The target is a LytTR family DNA-binding domain-containing protein from Bacillales, possibly a single domain of it.

Target sequence: MTVKTEDKTLFINPEDIDYIEGAEGKVNIHFNNESFKADYTLNELEEKLKVYGFYRCHRSYIINLQKVTEMITWSKNSYSIKIDGLENTFVPLSRNRVKEIQGYFNSHTVQFTEN

Starting nanobody binder, numbered sequentially along the chain: QVQLQESGGGLVQAGSSLRLACAATGSVFRLFMMGWYRQAPGKQRGMVAIIVGIDFTGYADSVKGRFTISRDNAKNTVYLQMNSLKPEDTATYYCHAKLFSNGRYSVRVDGYWGQGTQVTVSS

The two are predicted to dock like this:
């Protein structure tokens, strides 16, 4: 697919994208150990990437489900997704998305609740 | 641990259909994703179609509208219906599954691959 950035148009294989982040009024695509500002909203990218197995896990984040390696519960309201190859990155998973993910993951075997 | 058994590959003419099946056995109650990937000679393995949970599906652009992934939860089997086959679809097709496994304060996701089944589409 093509992705418009600040400086150029990139041709990106969606499978290479790790996650997408919205911060401080800009949207960044993370792939190939790099980050590029995209000339799209998170809503636009969510729709473009849905057919490639991407999931809006947080109001500010979209993840590549093919690369998910771990889901962590830190506390009652704090959840993270880990992505293959990104040891220092913890992508937030919002509490209102936990029910949706439990439906995907056969929630009887996944505990996203407080102790 | 899960074992994946693929079937349904073969040699067909362009425009034909095939149906691949991938049956999962073992710790199947922890499956959260199954899918089909393919690798042609000289290319990297790429996604064809995935199904996550009950009905979340994703497709590669090259197969959208022609291929359909489906899941029989009672049999823990995933199918790939491949219609309007083209020579460009010629590849080894691999079944892939991702499972939950337990961690102390987390749920880990582990991946498993089938042996692959050859699909060859002649013109």
């Amino acid at each position: 697919m093509t992705v418009k950035t600040e400086d150029k148009t990139l041709f990106i294989n969606p499978e290479d994208i790790d996650y997408i982040e919205g911060a401080e009024g800009k949207v960044n695509i993370h792939f190939n150990n790099e980050s590029f500002k995209a000339d799209y909203t998170l809503n636009e990218l969510e729709e473009k990437l849905k057919v490639y197995g991407f999931y809006r896990c947080h109001r500010s984040y979209i993840i590549n489900l093919q690369k998910v390696t771990e889901m962590i519960t830190w506390s009652k309201n704090s959840y993270s997704i880990k992505i293959d190859g990104l040891e220092n990155t913890f992508v937030p998973l919002s509490r209102n998305r936990v029910k949706e993910i439990q439906g995907y993951f056969n929630s009887h075997t996944v505990q996203f609740t407080e102790n | 641990q899960v074992q994946l058994q693929e079937s349904g590959g073969g040699l067909v003419q362009a425009g034909s259909s095939l149906r691949l099946a991938c049956a999962a056995t073992g710790s199947v109650f922890r499956l959260f994703m199954m899918g089909w990937y393919r690798q042609a000679p000289g290319k990297q393995r790429g996604m064809v179609a995935i199904i996550v949970g009950i009905d979340f599906t994703g497709y590669a652009d090259s197969v959208k509208g022609r291929f359909t992934i489906s899941r029989d939860n009672a049999k823990n089997t995933v199918y790939l219906q491949m219609n309007s086959l083209k020579p460009e679809d010629t590849a080894t097709y691999y079944c892939h599954a991702k499972l939950f496994s337990n961690g102390r304060y987390s749920v880990r996701v582990d991946g498993y691959w089938g042996q692959g089944t050859q699909v060859t589409v002649s013109s």

All structures are predicted, and every binding outcome is computed from them rather than measured.

## Candidate 1: L31I+F56W

With L31I+F56W, predicted binding is stronger, and this becomes the best design so far. The starting binder has no reliable placement on the target. Now W56 in CDR2 hydrogen-bonds to the target's K50 backbone and rests against K50, G53, F54, Y55 and L65, while I31 in CDR1 only grazes target F105. Tryptophan's broader ring and NH donor plausibly suit this patch, although the edits are not tested separately.

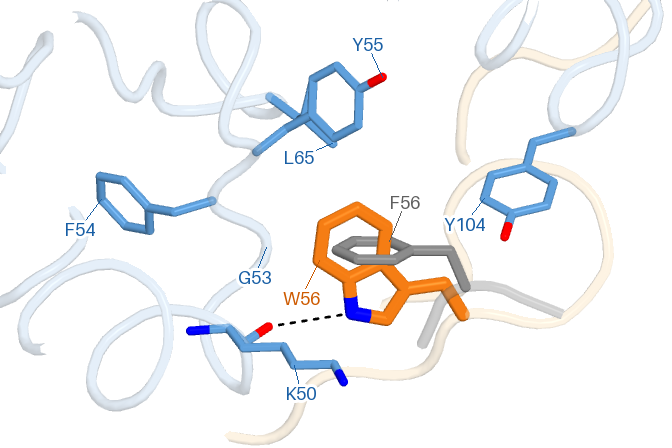
F56W beside target K50, G53, F54, Y55, L65 and Y104, with the old side chain gray, the new one orange and target residues blue. Dashes in these pictures mark polar contacts in a single prediction; the discussion ignores those that don't recur across predictions.

## Candidate 2: R30Y+Y105I

R30Y+Y105I underperforms by a wide margin in silico and is dropped. Beforehand, R30 in CDR1 brushes target N106 and H108, and Y105 in CDR3 brushes target I72 and T73. Afterwards the binder cannot be placed reliably, a loss that such light contacts do not explain.

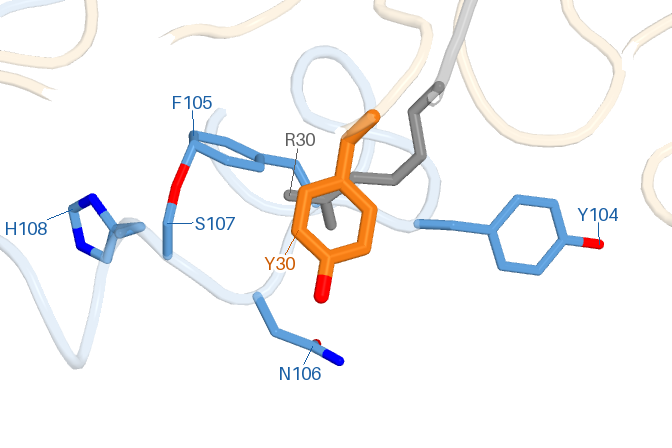
R30Y near target Y104, F105, N106, S107 and H108.

## Candidate 3: F32I+G58M

For F32I+G58M, predicted binding is much weaker, and neither edit is kept. F32 in CDR1 lies against the hydrophobic target residues L65, V68 and F105, whereas G58 in CDR2 just reaches target V51. The variant has no dependable pose. Isoleucine may fill the hydrophobic patch less well than a ring, but G58M could also contribute.

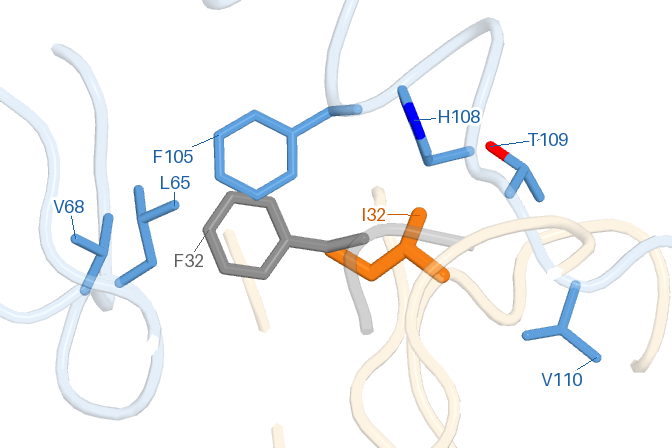
F32I with target L65, V68, F105, H108, T109 and V110.

## Candidate 4: G58N+Y105W

The modelled interface deteriorates sharply with G58N+Y105W, so both are discarded. The original residues touch the target only lightly, G58 at V51 and Y105 at I72 and T73, and the variant's placement is uncertain. Both replacements add bulk, which may be hard to accommodate, but neither can be singled out.

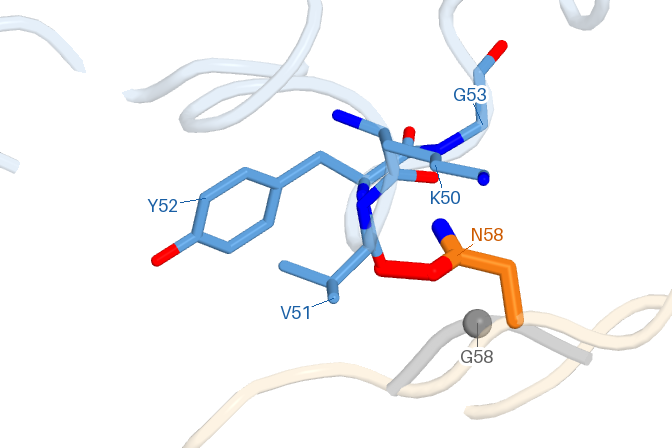
G58N near target K50, V51, Y52 and G53.

## Candidate 5: Y105I+S106L

Y105I+S106L is computed to be highly unfavorable and is set aside. S106 in CDR3 hydrogen-bonds to target E70 and sits against E70 and I72, next to the lightly engaged binder Y105. No trustworthy pose remains after the edits. Leucine cannot donate serine's side-chain hydrogen bond, a possible cause that is confounded with Y105I.

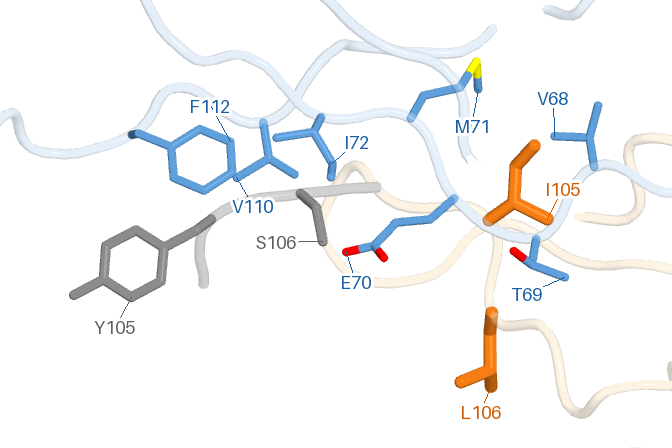
Y105I+S106L laid onto the earlier design's pose, with target E70, M71, I72 and nearby residues.

## Candidate 6: W56T

W56T reduces predicted binding, and tryptophan stays. With threonine the model no longer settles on a pose. This small side chain probably cannot span the target surface from K50 to L65 or reach the K50 backbone as tryptophan does. The single edit supports a real role for W56 in the modelled interface.

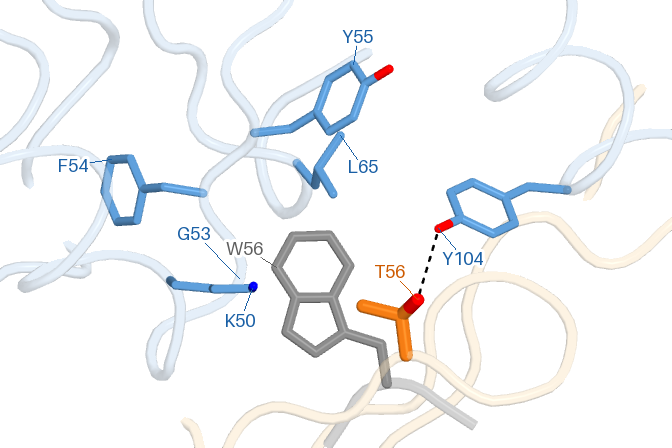
W56T with target K50, G53, F54, Y55, L65 and Y104.

## Candidate 7: S106T

With S106T alone, predicted binding is far weaker, so serine is retained. Threonine keeps a hydroxyl that could in principle bond to target E70, yet the binder loses its defined placement. The extra methyl group may crowd target E70 and I72 or alter the local backbone, suggesting that size matters here as well as polarity.

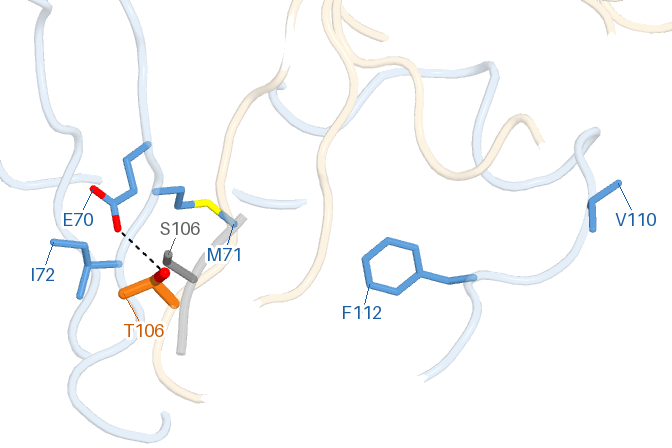
S106T beside target E70, M71, I72, V110 and F112.

## Candidate 8: I50T

I50T underperforms the best design so far in silico and is not adopted. I50 in CDR2 skims target Y52, G53 and Q66, while T50 keeps only the faint contact with Q66. A smaller, more polar side chain probably leaves this part of the interface less well filled.

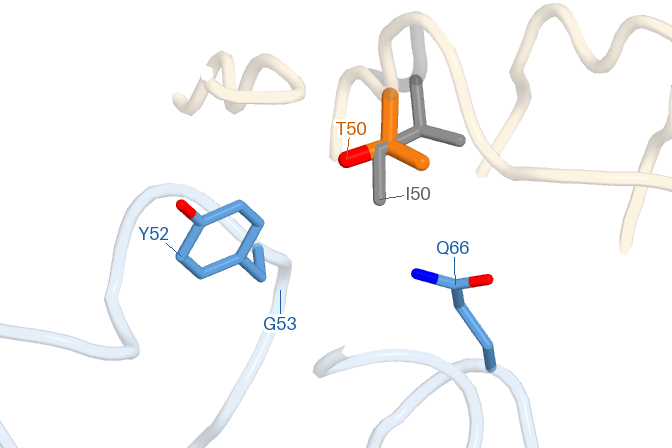
I50T near target Y52, G53 and Q66.

## Candidate 9: S106Q+R108N

Predicted binding is weaker for S106Q+R108N, and both CDR3 edits are dropped. Q106 still touches target E70 but lacks serine's hydrogen bond and its contact with I72. N108 gives up arginine's contact with E70.

The pose also shifts. Binder R30 gains a hydrogen bond to target T109, and binder G103 and Y105 form backbone bonds with target Q111 and M71, respectively. Meanwhile, binder W56 loses its hold on target K50, and binder K98 stops resting on target Q66. The new bonds apparently do not compensate.

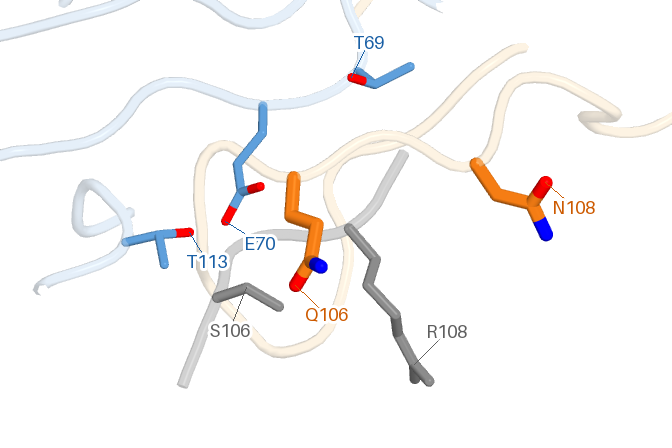
S106Q+R108N with target T69, E70 and T113, the old binder laid onto the new pose.

## Candidate 10: K98R+Y105G

The modelled interface improves with K98R+Y105G, which becomes the best design so far. In CDR3, K98 lies against target Q66 and hydrogen-bonds to the V68 backbone. R98 keeps both interactions and adds a bond to the Q66 backbone, consistent with arginine's ability to donate to several carbonyls.

G105 trades tyrosine's glancing contacts for a backbone-to-backbone bond with target T73. Glycine's flexibility may let CDR3 align with this target strand, although each edit's share is unknown.

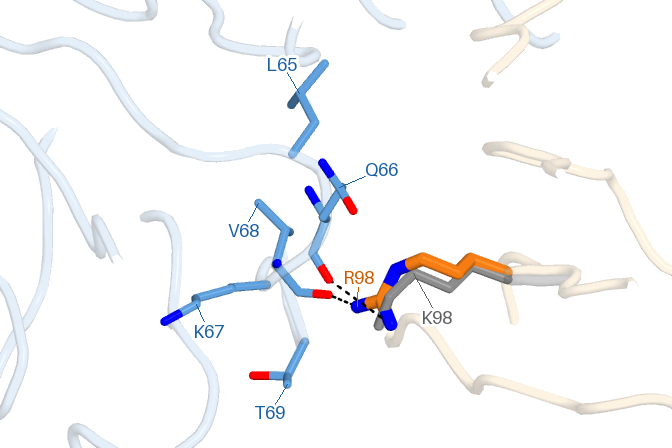
K98R beside target L65, Q66, K67, V68 and T69.

## Candidate 11: R98N+F100P

R98N+F100P greatly reduces predicted binding and is discarded. The variant has no convincing pose. Asparagine is probably too short to reproduce arginine's bonds to the target's Q66 and V68 backbone. Proline removes the CDR3 ring that rests on target F105 and also constrains the main chain. Either edit could be responsible.

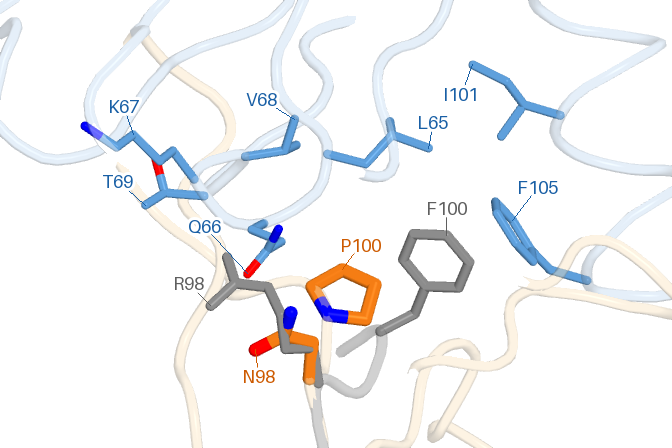
R98N+F100P laid onto the earlier design's pose, with target Q66, V68, F105 and nearby residues.

## Candidate 12: F32V

F32V is computed to be strongly unfavorable, and phenylalanine stays. F32 nestles against target L65 and F105, but with valine the binder's position becomes uncertain. Together with the earlier variant containing isoleucine, this single edit suggests that the patch needs a large, flat side chain rather than just a hydrophobic one.

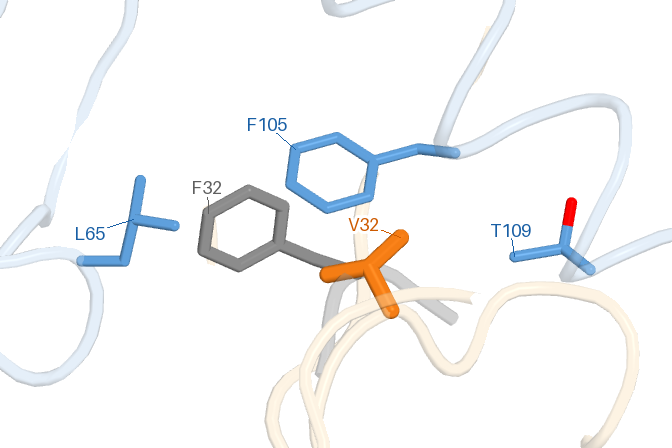
F32V with target L65, F105 and T109.

## Candidate 13: V109H

With V109H, the modelled interface deteriorates severely, and the edit is not kept. V109 in CDR3 sits against target V68 and T69 and pairs with the T69 backbone. The histidine variant cannot be positioned with confidence. A polar ring may fit poorly where a branched aliphatic residue supports strand pairing.

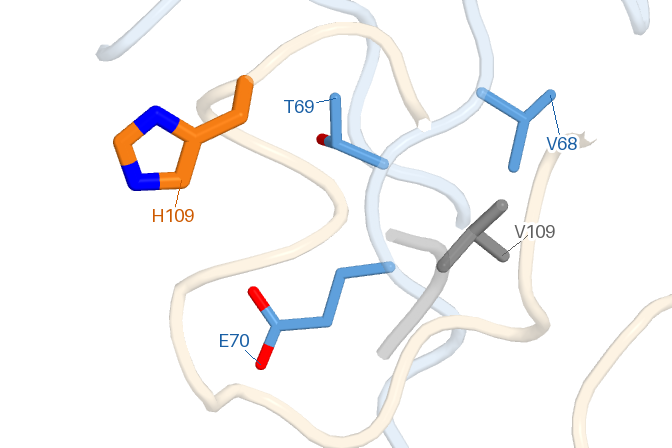
V109H laid onto the earlier design's pose, with target V68, T69 and E70.

## Candidate 14: S27N+R108Q

S27N+R108Q leaves predicted binding much weaker, so the best design so far stands. S27 in CDR1 has no consistent target contact, whereas R108 lies against target E70. The variant lacks a reliable pose. Losing a positive charge beside that glutamate is a plausible cause, and would fit R108N too, but neither replacement is tested alone.

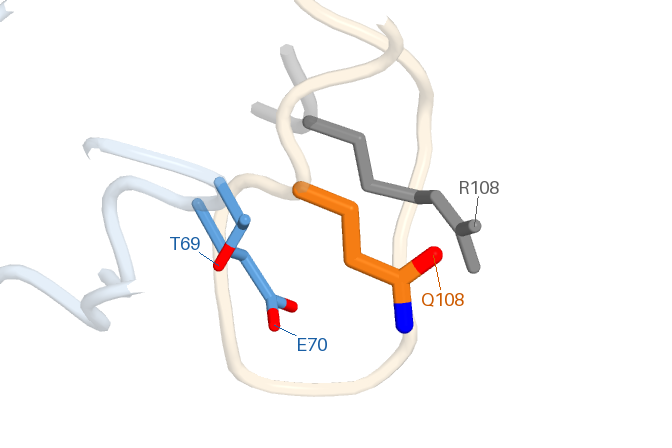
R108Q laid onto the earlier design's pose, with target T69 and E70.

## Candidate 15: G26T+V109I

G26T+V109I outperforms the best design so far in silico and replaces it. Position 26 in CDR1 makes no lasting target contact before or after. I109 keeps the contact with target V68 and the backbone bond to T69, though it no longer rests against T69. Elsewhere, binder R30 settles against target T109, and binder Y59 loses its backbone bond with target V51. Isoleucine preserves valine's branched, strand-friendly character, but the contacts do not clearly explain the gain.

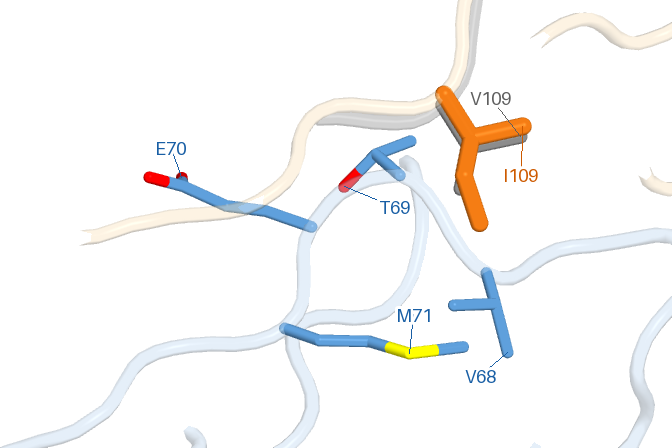
V109I beside target V68, T69, E70 and M71.

## Candidate 16: V107L

Predicted binding is improved by V107L, and the edit is carried forward. L107 in CDR3 preserves valine's backbone pairing with target M71 and also reaches target V110, so the longer side chain probably adds useful hydrophobic burial. Elsewhere, binder M47 comes against target Q66, and binder Y59 regains its backbone bond with target V51. Binder R98 bonds to the Q66 backbone, as it does in candidate 10.

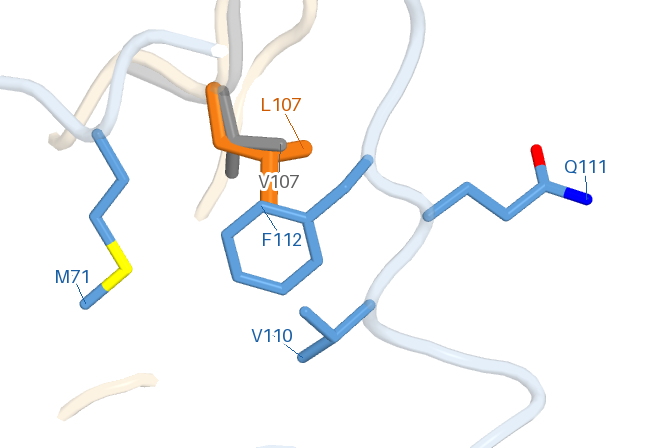
V107L with target M71, V110, Q111 and F112.

## What the predictions favor

Candidate 16 is the best design overall, carrying G26T+L31I+F56W+K98R+Y105G+V107L+V109I. Its predicted binding is far stronger than that of the starting binder, and its interface is modelled with confidence.

Final sequence: QVQLQESGGGLVQAGSSLRLACAATTSVFRIFMMGWYRQAPGKQRGMVAIIVGIDWTGYADSVKGRFTISRDNAKNTVYLQMNSLKPEDTATYYCHARLFSNGRGSLRIDGYWGQGTQVTVSS

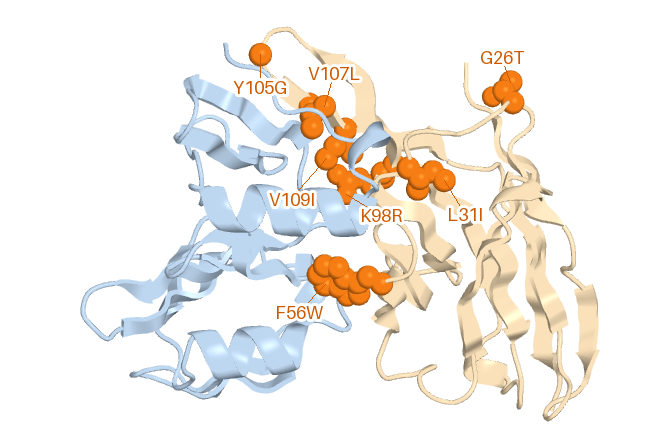
The whole final complex, with the target pale blue, the binder pale orange and side chains that differ from the start as orange spheres.

The predictions favor a CDR3 that pairs with the target strand from T69 to T73, through the backbones of binder G105, L107 and I109. Its side chains work best as flexible glycine at 105, small polar serine at 106 beside target E70, leucine at 107 reaching target V110, and a branched aliphatic residue at 109 against target V68. Binder R108 also adjoins E70, while R98 supplies a long hydrogen-bond donor for the target backbone at L65, Q66 and V68.

Aromatic side chains carry much of the rest. Binder F32 and F100 cover the hydrophobic surface around target M71 and F105, and W56 spans the patch that includes target K50, Y55 and L65.

Single edits argue for avoiding small side chains at binder positions 32 and 56, threonine at 50 or 106, and histidine at 109. Paired edits suggest, less firmly, avoiding added bulk at 58 and the loss of R98, F100 or R108.